User: The target is a DUF2789 domain-containing protein: MDTTPVDLSHLFEQLGLEGQPNAIAQFMATHKLTSQIHFIEAPFWTQAQKSFLTEALEADAQWTELIEQLDTQLRKP
The starting antibody Fv is: VH: QVQLVQSGAEVKKPGASVKVSCKAFGYTSTSRGVHWVRQAPGQGLEWVGWILTSDGYTRYAQKFQGRVTMTRDTSISTAYMELSRLRSDDTAVYYCARLRKLGDDIRISWGQGTMVTVSS VL: DIQMTQSPSSVSASVGDRVTIACQASQYVDNALNWYQQRPGKAPQLLIYAATNLQSGVPSRFSGSGSGTDFTLTINSLQPEDFATYYCQQRDYFPLTFGGGTKLEIK

Predicted complex (target, then binder):
Amino acid sequence: MDTTPVDLSHLFEQLGLEGQPNAIAQFMATHKLTSQIHFIEAPFWTQAQKSFLTEALEADAQWTELIEQLDTQLRKP
Amino acid sequence: QVQLVQSGAEVKKPGASVKVSCKAFGYTSTSRGVHWVRQAPGQGLEWVGWILTSDGYTRYAQKFQGRVTMTRDTSISTAYMELSRLRSDDTAVYYCARLRKLGDDIRISWGQGTMVTVSS
Amino acid sequence: DIQMTQSPSSVSASVGDRVTIACQASQYVDNALNWYQQRPGKAPQLLIYAATNLQSGVPSRFSGSGSGTDFTLTINSLQPEDFATYYCQQRDYFPLTFGGGTKLEIK
Repeated sequence: MDTTPVDLSHLFEQLGLEGQPNAIAQFMATHKLTSQIHFIEAPFWTQAQKSFLTEALEADAQWTELIEQLDTQLRKP
Repeated sequence: QVQLVQSGAEVKKPGASVKVSCKAFGYTSTSRGVHWVRQAPGQGLEWVGWILTSDGYTRYAQKFQGRVTMTRDTSISTAYMELSRLRSDDTAVYYCARLRKLGDDIRISWGQGTMVTVSS
Repeated sequence: DIQMTQSPSSVSASVGDRVTIACQASQYVDNALNWYQQRPGKAPQLLIYAATNLQSGVPSRFSGSGSGTDFTLTINSLQPEDFATYYCQQRDYFPLTFGGGTKLEIK
């Protein structure tokens, strides 16, 4: 029985991505953002991923903090 | 139950600017976006743009690019839309709206609307 | 920009009738389609989100169907309070675009 709050693995699975820790680390290593591009505008999102992220940032508190954490990580060198 | 209260009606001359405010009351910790939608008298709905209140990111409909600026003040839970170089076809009711997810349901709260009249 | 075409632009119907309103997107929008009701002098209100999901508190006589480019709002057993204008809106691509509206008049 899973009573754990959502985590980054769950966010990746919602995006249709592998949610295992090593897959997340690989994604972060290969997908970087400059300081000038907004997270939603990243070129590596599919349209479905972009739509989910936009709605989540706008309306869905369960994902918002995780998305902000991911945004931060994608901007690290 | 989010309530949005907009600033009062405005009468402007062509070439002027208008700034409409939209203040949120109630639980808003999950709602981060504010949409602006306008409706000219007797016409349909037209999306003007959107601001993400957490970081100020904006997207505008192309016809308003360069004339609209959306901002927010998170300390007073207020979003703003400023439209410049007004012309008579900008006469409309301007609505703000916030989308909120509540469990598996979607709720949209709308402001009462702000009539902006542009006449010479 | 994605154009949203609603039909009919107006319809006149009697209480108890079934009314169907169509909405067509100029390109694929998956299920990212909302329906709104707007009563005269009032702000719009959400009826249906993601093409088929009835918002909580909306009467079950309202239903939505479709995906991709072709969408339908259906009102079964029309009631006097359903006098309003109905709008579709795609939410898949910025700018978020509305249909032209369908004015429902009760005979």
Where does the antibody sit?

Reply: It is modelled on a mostly helical surface running from target His38 to around Thr64, including the acidic Glu41, Glu58 and Asp60. All structures and binding outcomes here are computed, not measured. Numbering is sequential along each chain, not by an antibody scheme. Each mutant is compared with the parent, the best design so far.

User: Heavy-chain Tyr57 lies against target His38 and Glu41, hydrogen-bonding to the latter. What does p.Tyr57Asp do?

Reply: Predicted affinity is far lower, and the complex cannot be placed reliably. Losing the ring and its hydroxyl probably removes both a contact surface and a hydrogen bond.

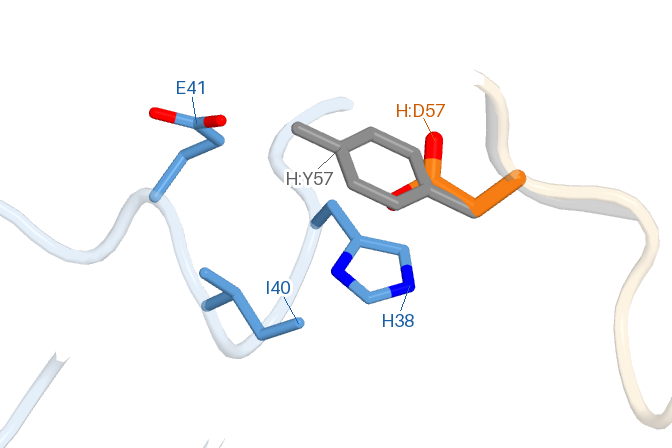
Heavy-chain p.Tyr57Asp overlaid on the parent's pose, with the old side chain gray, the new one orange, and target His38, Ile40 and Glu41 blue. In every panel, a dashed line is a polar contact in that particular model; some don't hold up in repeat predictions, and the text doesn't count them.

User: Heavy-chain Asp55, also in CDR-H2, hydrogen-bonds to target His38. What about p.Asp55Tyr?

Reply: This mutant is a much poorer predicted binder, with no dependable binding geometry. A bulky ring presumably cannot reproduce the short carboxylate's bond.

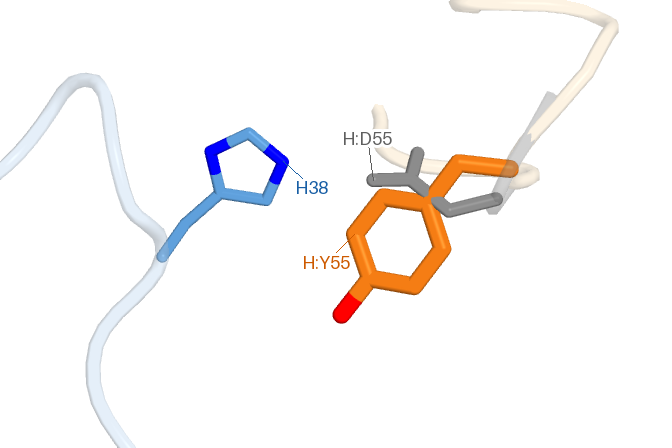
Heavy-chain p.Asp55Tyr on the parent's pose, with target His38.

User: In CDR-H3, heavy-chain Leu99 touches target Ala59. How does p.Leu99Tyr fare?

Reply: It is predicted to be neutral, so leucine stays. Tyrosine rests against target Glu55 and Glu58 instead, apparently an even trade.

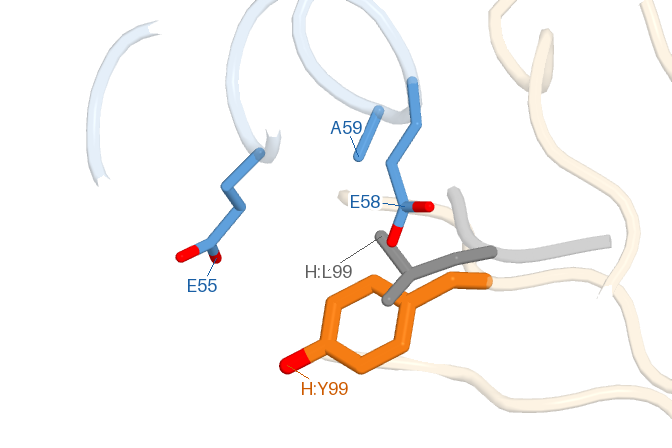
Heavy-chain p.Leu99Tyr with target Glu55, Glu58 and Ala59.

User: Heavy-chain Leu52 in CDR-H2 meets target Leu57. What follows from p.Leu52Ala?

Reply: Predicted affinity is much lower, and the arrangement becomes uncertain. Alanine is probably too short to maintain the hydrophobic contact.

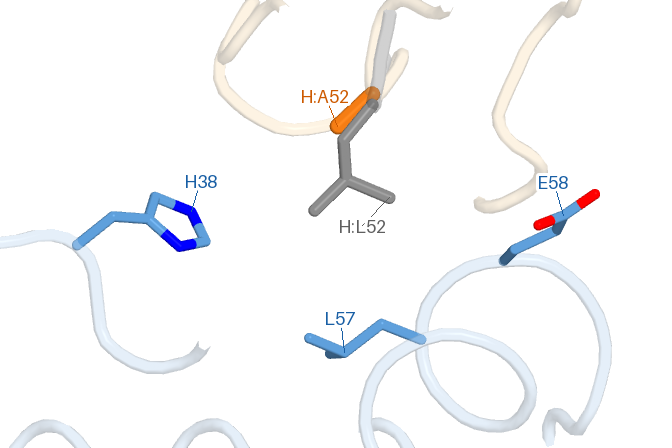
Heavy-chain p.Leu52Ala on the parent's pose, with target His38, Leu57 and Glu58.

User: Light-chain Arg91 in CDR-L3 forms a salt bridge with target Glu58. And p.Arg91Tyr?

Reply: The replacement is predicted to be deleterious. Its contacts cannot be assigned reliably, but the likely cost is the loss of a positive partner for that glutamate.

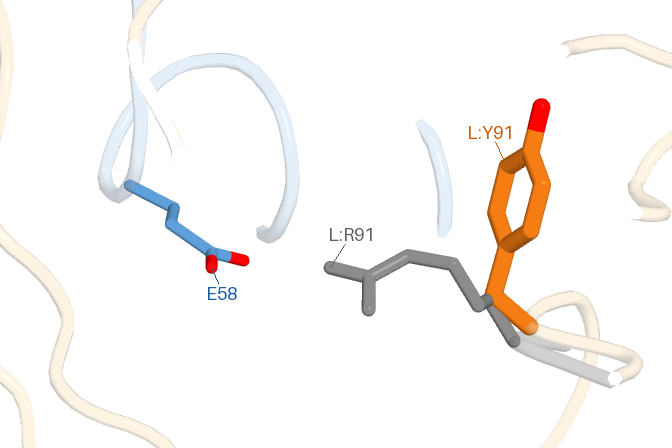
Light-chain p.Arg91Tyr with target Glu58.

User: Nearby, light-chain Phe94 rests on target Thr54. What does p.Phe94Trp do?

Reply: Predicted affinity is essentially unchanged, and the parent stays. Tryptophan covers the same threonine, suggesting that either aromatic ring serves.

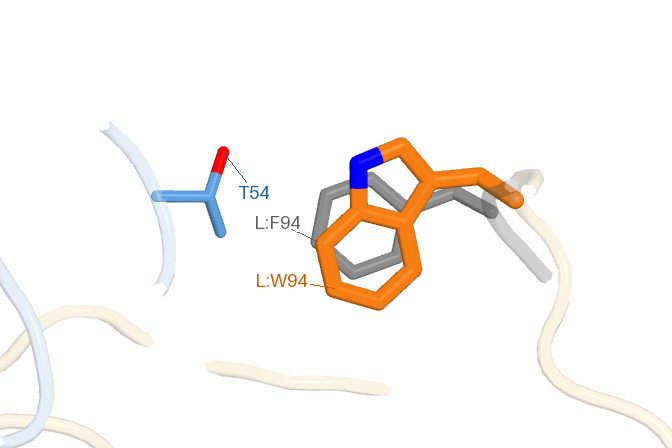
Light-chain p.Phe94Trp with target Thr54.

User: Back at heavy-chain Tyr57, beside target His38 and Glu41, what about p.Tyr57Gln?

Reply: It is a far poorer predicted binder, with no trustworthy placement. Glutamine is uncharged and can donate hydrogen bonds, so the ring's shape and reach seem to matter.

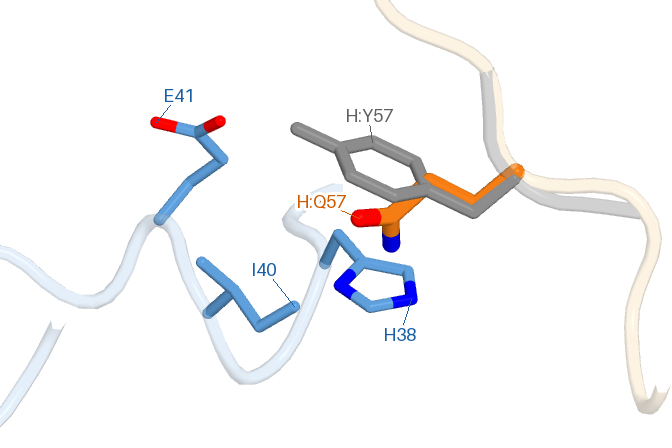
Heavy-chain p.Tyr57Gln on the parent's pose, with target His38, Ile40 and Glu41.

User: And heavy-chain p.Asp55Glu, at the hydrogen bond to target His38?

Reply: That is predicted to be strongly deleterious, leaving the binding mode unresolved. The charge is retained, so one extra methylene probably upsets a precise fit.

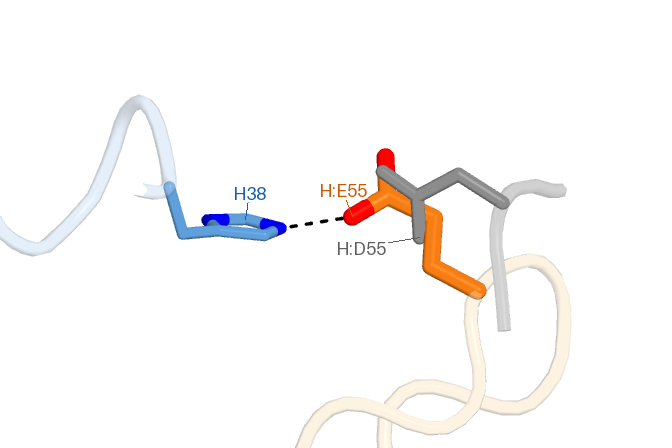
Heavy-chain p.Asp55Glu with target His38.

User: Light-chain Leu96 in CDR-L3 has no persistent contact with the target. What happens with p.Leu96Tyr?

Reply: Predicted affinity is much higher, and this mutant becomes the parent. Tyrosine only grazes target Thr54, too little to explain the gain. It might brace neighbouring binding loops.

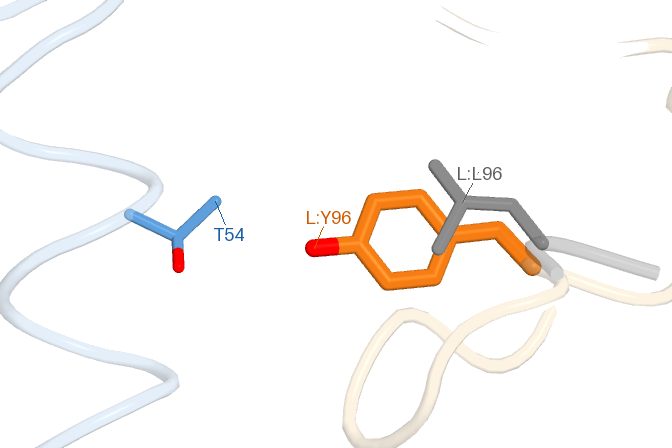
Light-chain p.Leu96Tyr with target Thr54.

User: Heavy-chain Asp104 in CDR-H3 also lacks a regular target partner. What about p.Asp104Pro?

Reply: It is predicted to be neutral and is not kept. Proline stays clear of the target too, which may explain the tolerance.

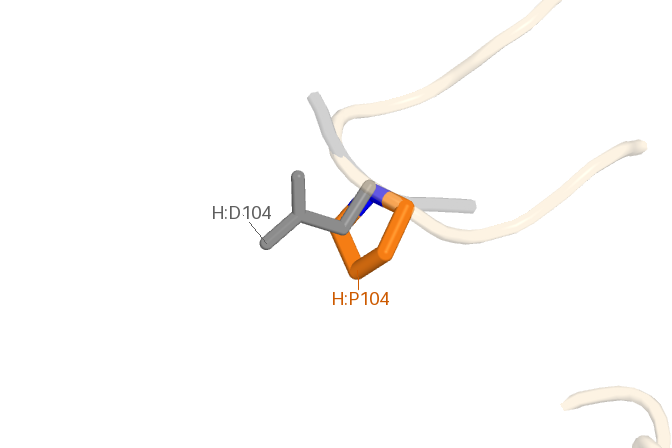
Heavy-chain p.Asp104Pro, with no target residue close enough to show.

User: Heavy-chain Lys101 has a backbone hydrogen bond with target Ala59 and a salt bridge with Asp60. How does p.Lys101Arg compare?

Reply: Predicted affinity is about the same, so lysine stays. Arginine keeps both interactions and adds a salt bridge to target Glu55. The cost of shedding water from those charges may offset the extra pairing.

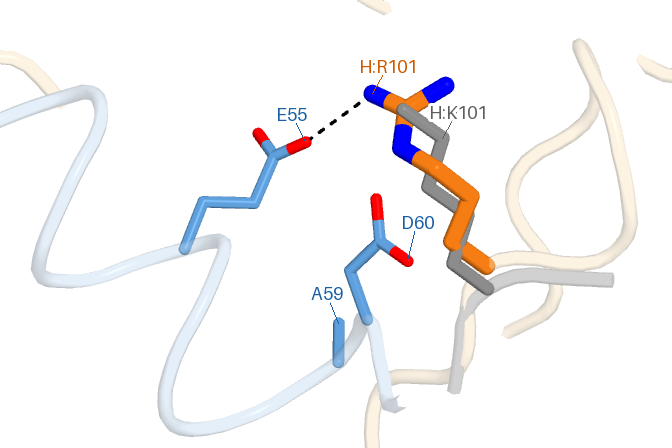
Heavy-chain p.Lys101Arg with target Glu55, Ala59 and Asp60.

User: Heavy-chain Trp50 in CDR-H2 lies against target Thr54 and Glu58 and hydrogen-bonds to the glutamate. What does p.Trp50Arg do?

Reply: The mutant is a much poorer predicted binder and cannot be positioned with certainty. A complementary charge apparently cannot substitute for the broad, rigid indole.

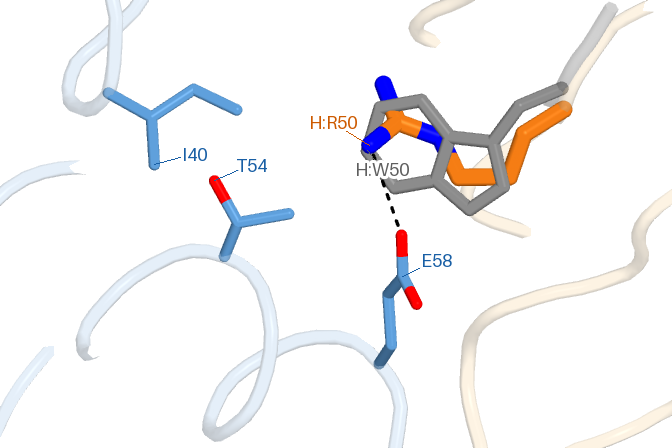
Heavy-chain p.Trp50Arg with target Ile40, Thr54 and Glu58.

User: In this parent, heavy-chain Tyr57 touches target His38, Ile40 and Glu41. What about p.Tyr57Arg?

Reply: Predicted affinity is far lower, with no settled geometry. Acidic, neutral and basic replacements all fare badly, pointing to a need for the aromatic ring.

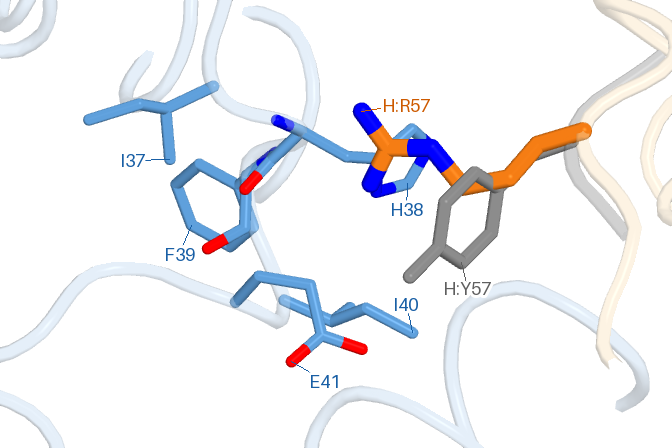
Heavy-chain p.Tyr57Arg on the parent's pose, with target Ile37 through Glu41.

User: Light-chain Ala32 in CDR-L1 makes no lasting target contact. And p.Ala32Val?

Reply: It is predicted to be beneficial and is carried forward. Valine does not engage the target either, but heavy-chain Lys101 gains a salt bridge to target Glu55. An indirect effect on loop positioning is plausible, though that bridge alone may not explain it.

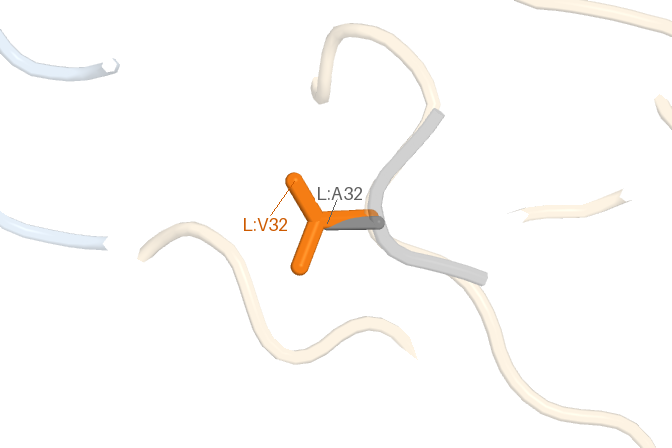
Light-chain p.Ala32Val, with no target residue close enough to show.

User: Heavy-chain Arg59 in CDR-H2 forms a salt bridge with target Glu41. How does p.Arg59Tyr fare?

Reply: Predicted affinity is lower. Tyrosine only brushes that glutamate, so the lost charge pair is the likely cause.

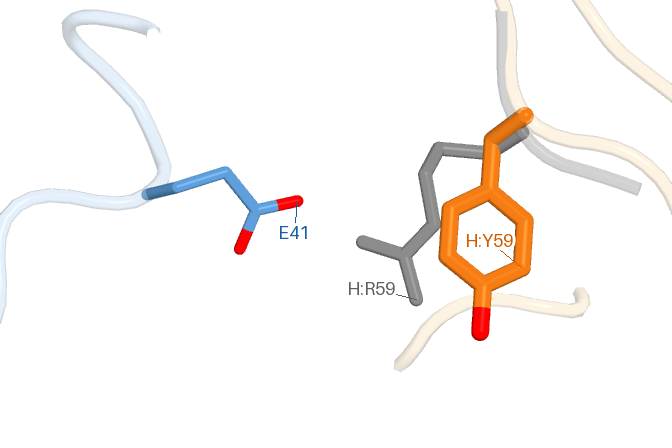
Heavy-chain p.Arg59Tyr with target Glu41.

User: Heavy-chain Leu99 now contacts target Glu58 and Ala59. What does p.Leu99Asn do?

Reply: It is an equivalent predicted binder, and the parent stays. Asparagine touches and hydrogen-bonds to target Glu58. That glutamate also gains a backbone bond with heavy-chain Gly33 but loses its packing against heavy-chain Trp50, so the changes may cancel.

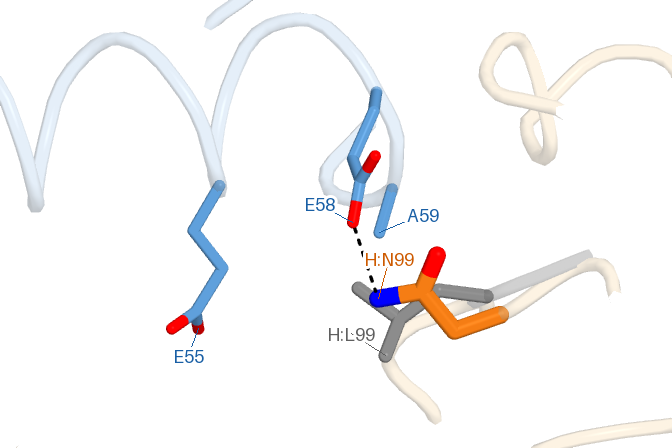
Heavy-chain p.Leu99Asn with target Glu55, Glu58 and Ala59.

User: Light-chain Asp92 in CDR-L3 hydrogen-bonds to target Gln47 and Ser51 through its backbone, and to Ser51 through its side chain. What about p.Asp92Tyr?

Reply: This is a better predicted binder and becomes the parent. Tyrosine gives up the bonds to target Ser51 but keeps the one to Gln47, lies along Gln47, Ala48 and Ser51, and hydrogen-bonds to the Ala48 backbone. Broader coverage of this uncharged helical patch probably outweighs the loss. Elsewhere, packing loosens between heavy-chain Leu99 and target Glu58, and between heavy-chain Lys101 and target Ala59.

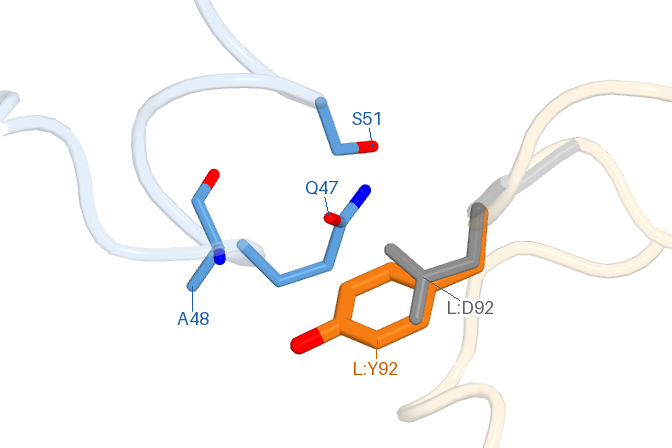
Light-chain p.Asp92Tyr with target Gln47, Ala48 and Ser51.

User: That leaves heavy-chain Leu99 just skimming target Glu58 and Ala59. What happens with p.Leu99Asp?

Reply: It is predicted to be strongly deleterious. Aspartate puts a negative charge beside target Glu58, and light-chain Tyr92 loses its bond to target Ala48. Since tyrosine and asparagine are tolerated here, repulsion is a likelier cause than size.

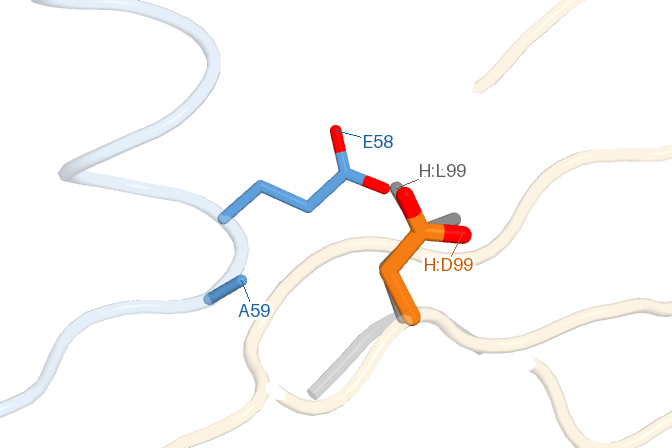
Heavy-chain p.Leu99Asp with target Glu58 and Ala59.

User: Which design is best overall?

Reply: The one carrying light-chain p.Ala32Val/p.Asp92Tyr/p.Leu96Tyr, with the heavy chain unchanged. Its predicted affinity is far higher than the starting antibody's, and its interface is modelled with confidence.

Its sequence is: VH: QVQLVQSGAEVKKPGASVKVSCKAFGYTSTSRGVHWVRQAPGQGLEWVGWILTSDGYTRYAQKFQGRVTMTRDTSISTAYMELSRLRSDDTAVYYCARLRKLGDDIRISWGQGTMVTVSS VL: DIQMTQSPSSVSASVGDRVTIACQASQYVDNVLNWYQQRPGKAPQLLIYAATNLQSGVPSRFSGSGSGTDFTLTINSLQPEDFATYYCQQRYYFPYTFGGGTKLEIK

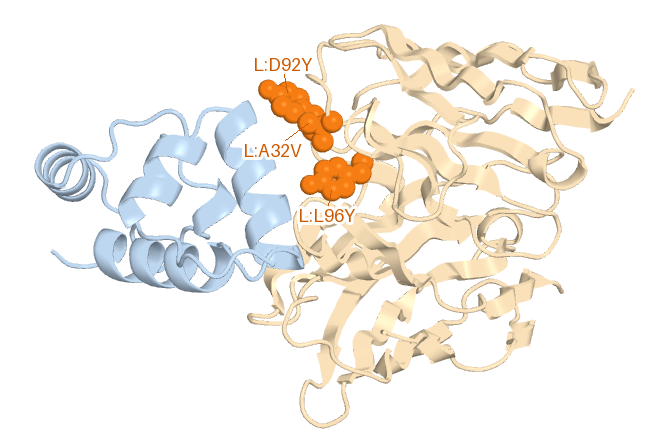
The final complex, with the target pale blue, the antibody pale orange, and side chains that differ from the start as orange spheres.

User: What does this target want from a binder?

Reply: The predictions favor surrounding target Glu58 with hydrogen-bond donors and a positive charge, here heavy-chain His35 and Trp50 and light-chain Arg91. They also favor basic residues at heavy-chain 59 and 101, facing target Glu41 and Asp60 respectively.

CDR-H2 appears the least forgiving loop. The preferred heavy-chain side chains are an indole at 50, a hydrophobic leucine at 52, a short aspartate at 55 and a tyrosine ring at 57. In the light chain, the predictions favor tyrosine at 92 against the target helix, phenylalanine or tryptophan at 94, and tyrosine at 96 and valine at 32, which probably help indirectly.

They argue against shrinking heavy-chain Leu52, lengthening heavy-chain Asp55, or trading the CDR-H2 rings for charges, even complementary ones. Heavy-chain 99 accepts varied uncharged side chains, but an acid there, beside target Glu58, is best avoided.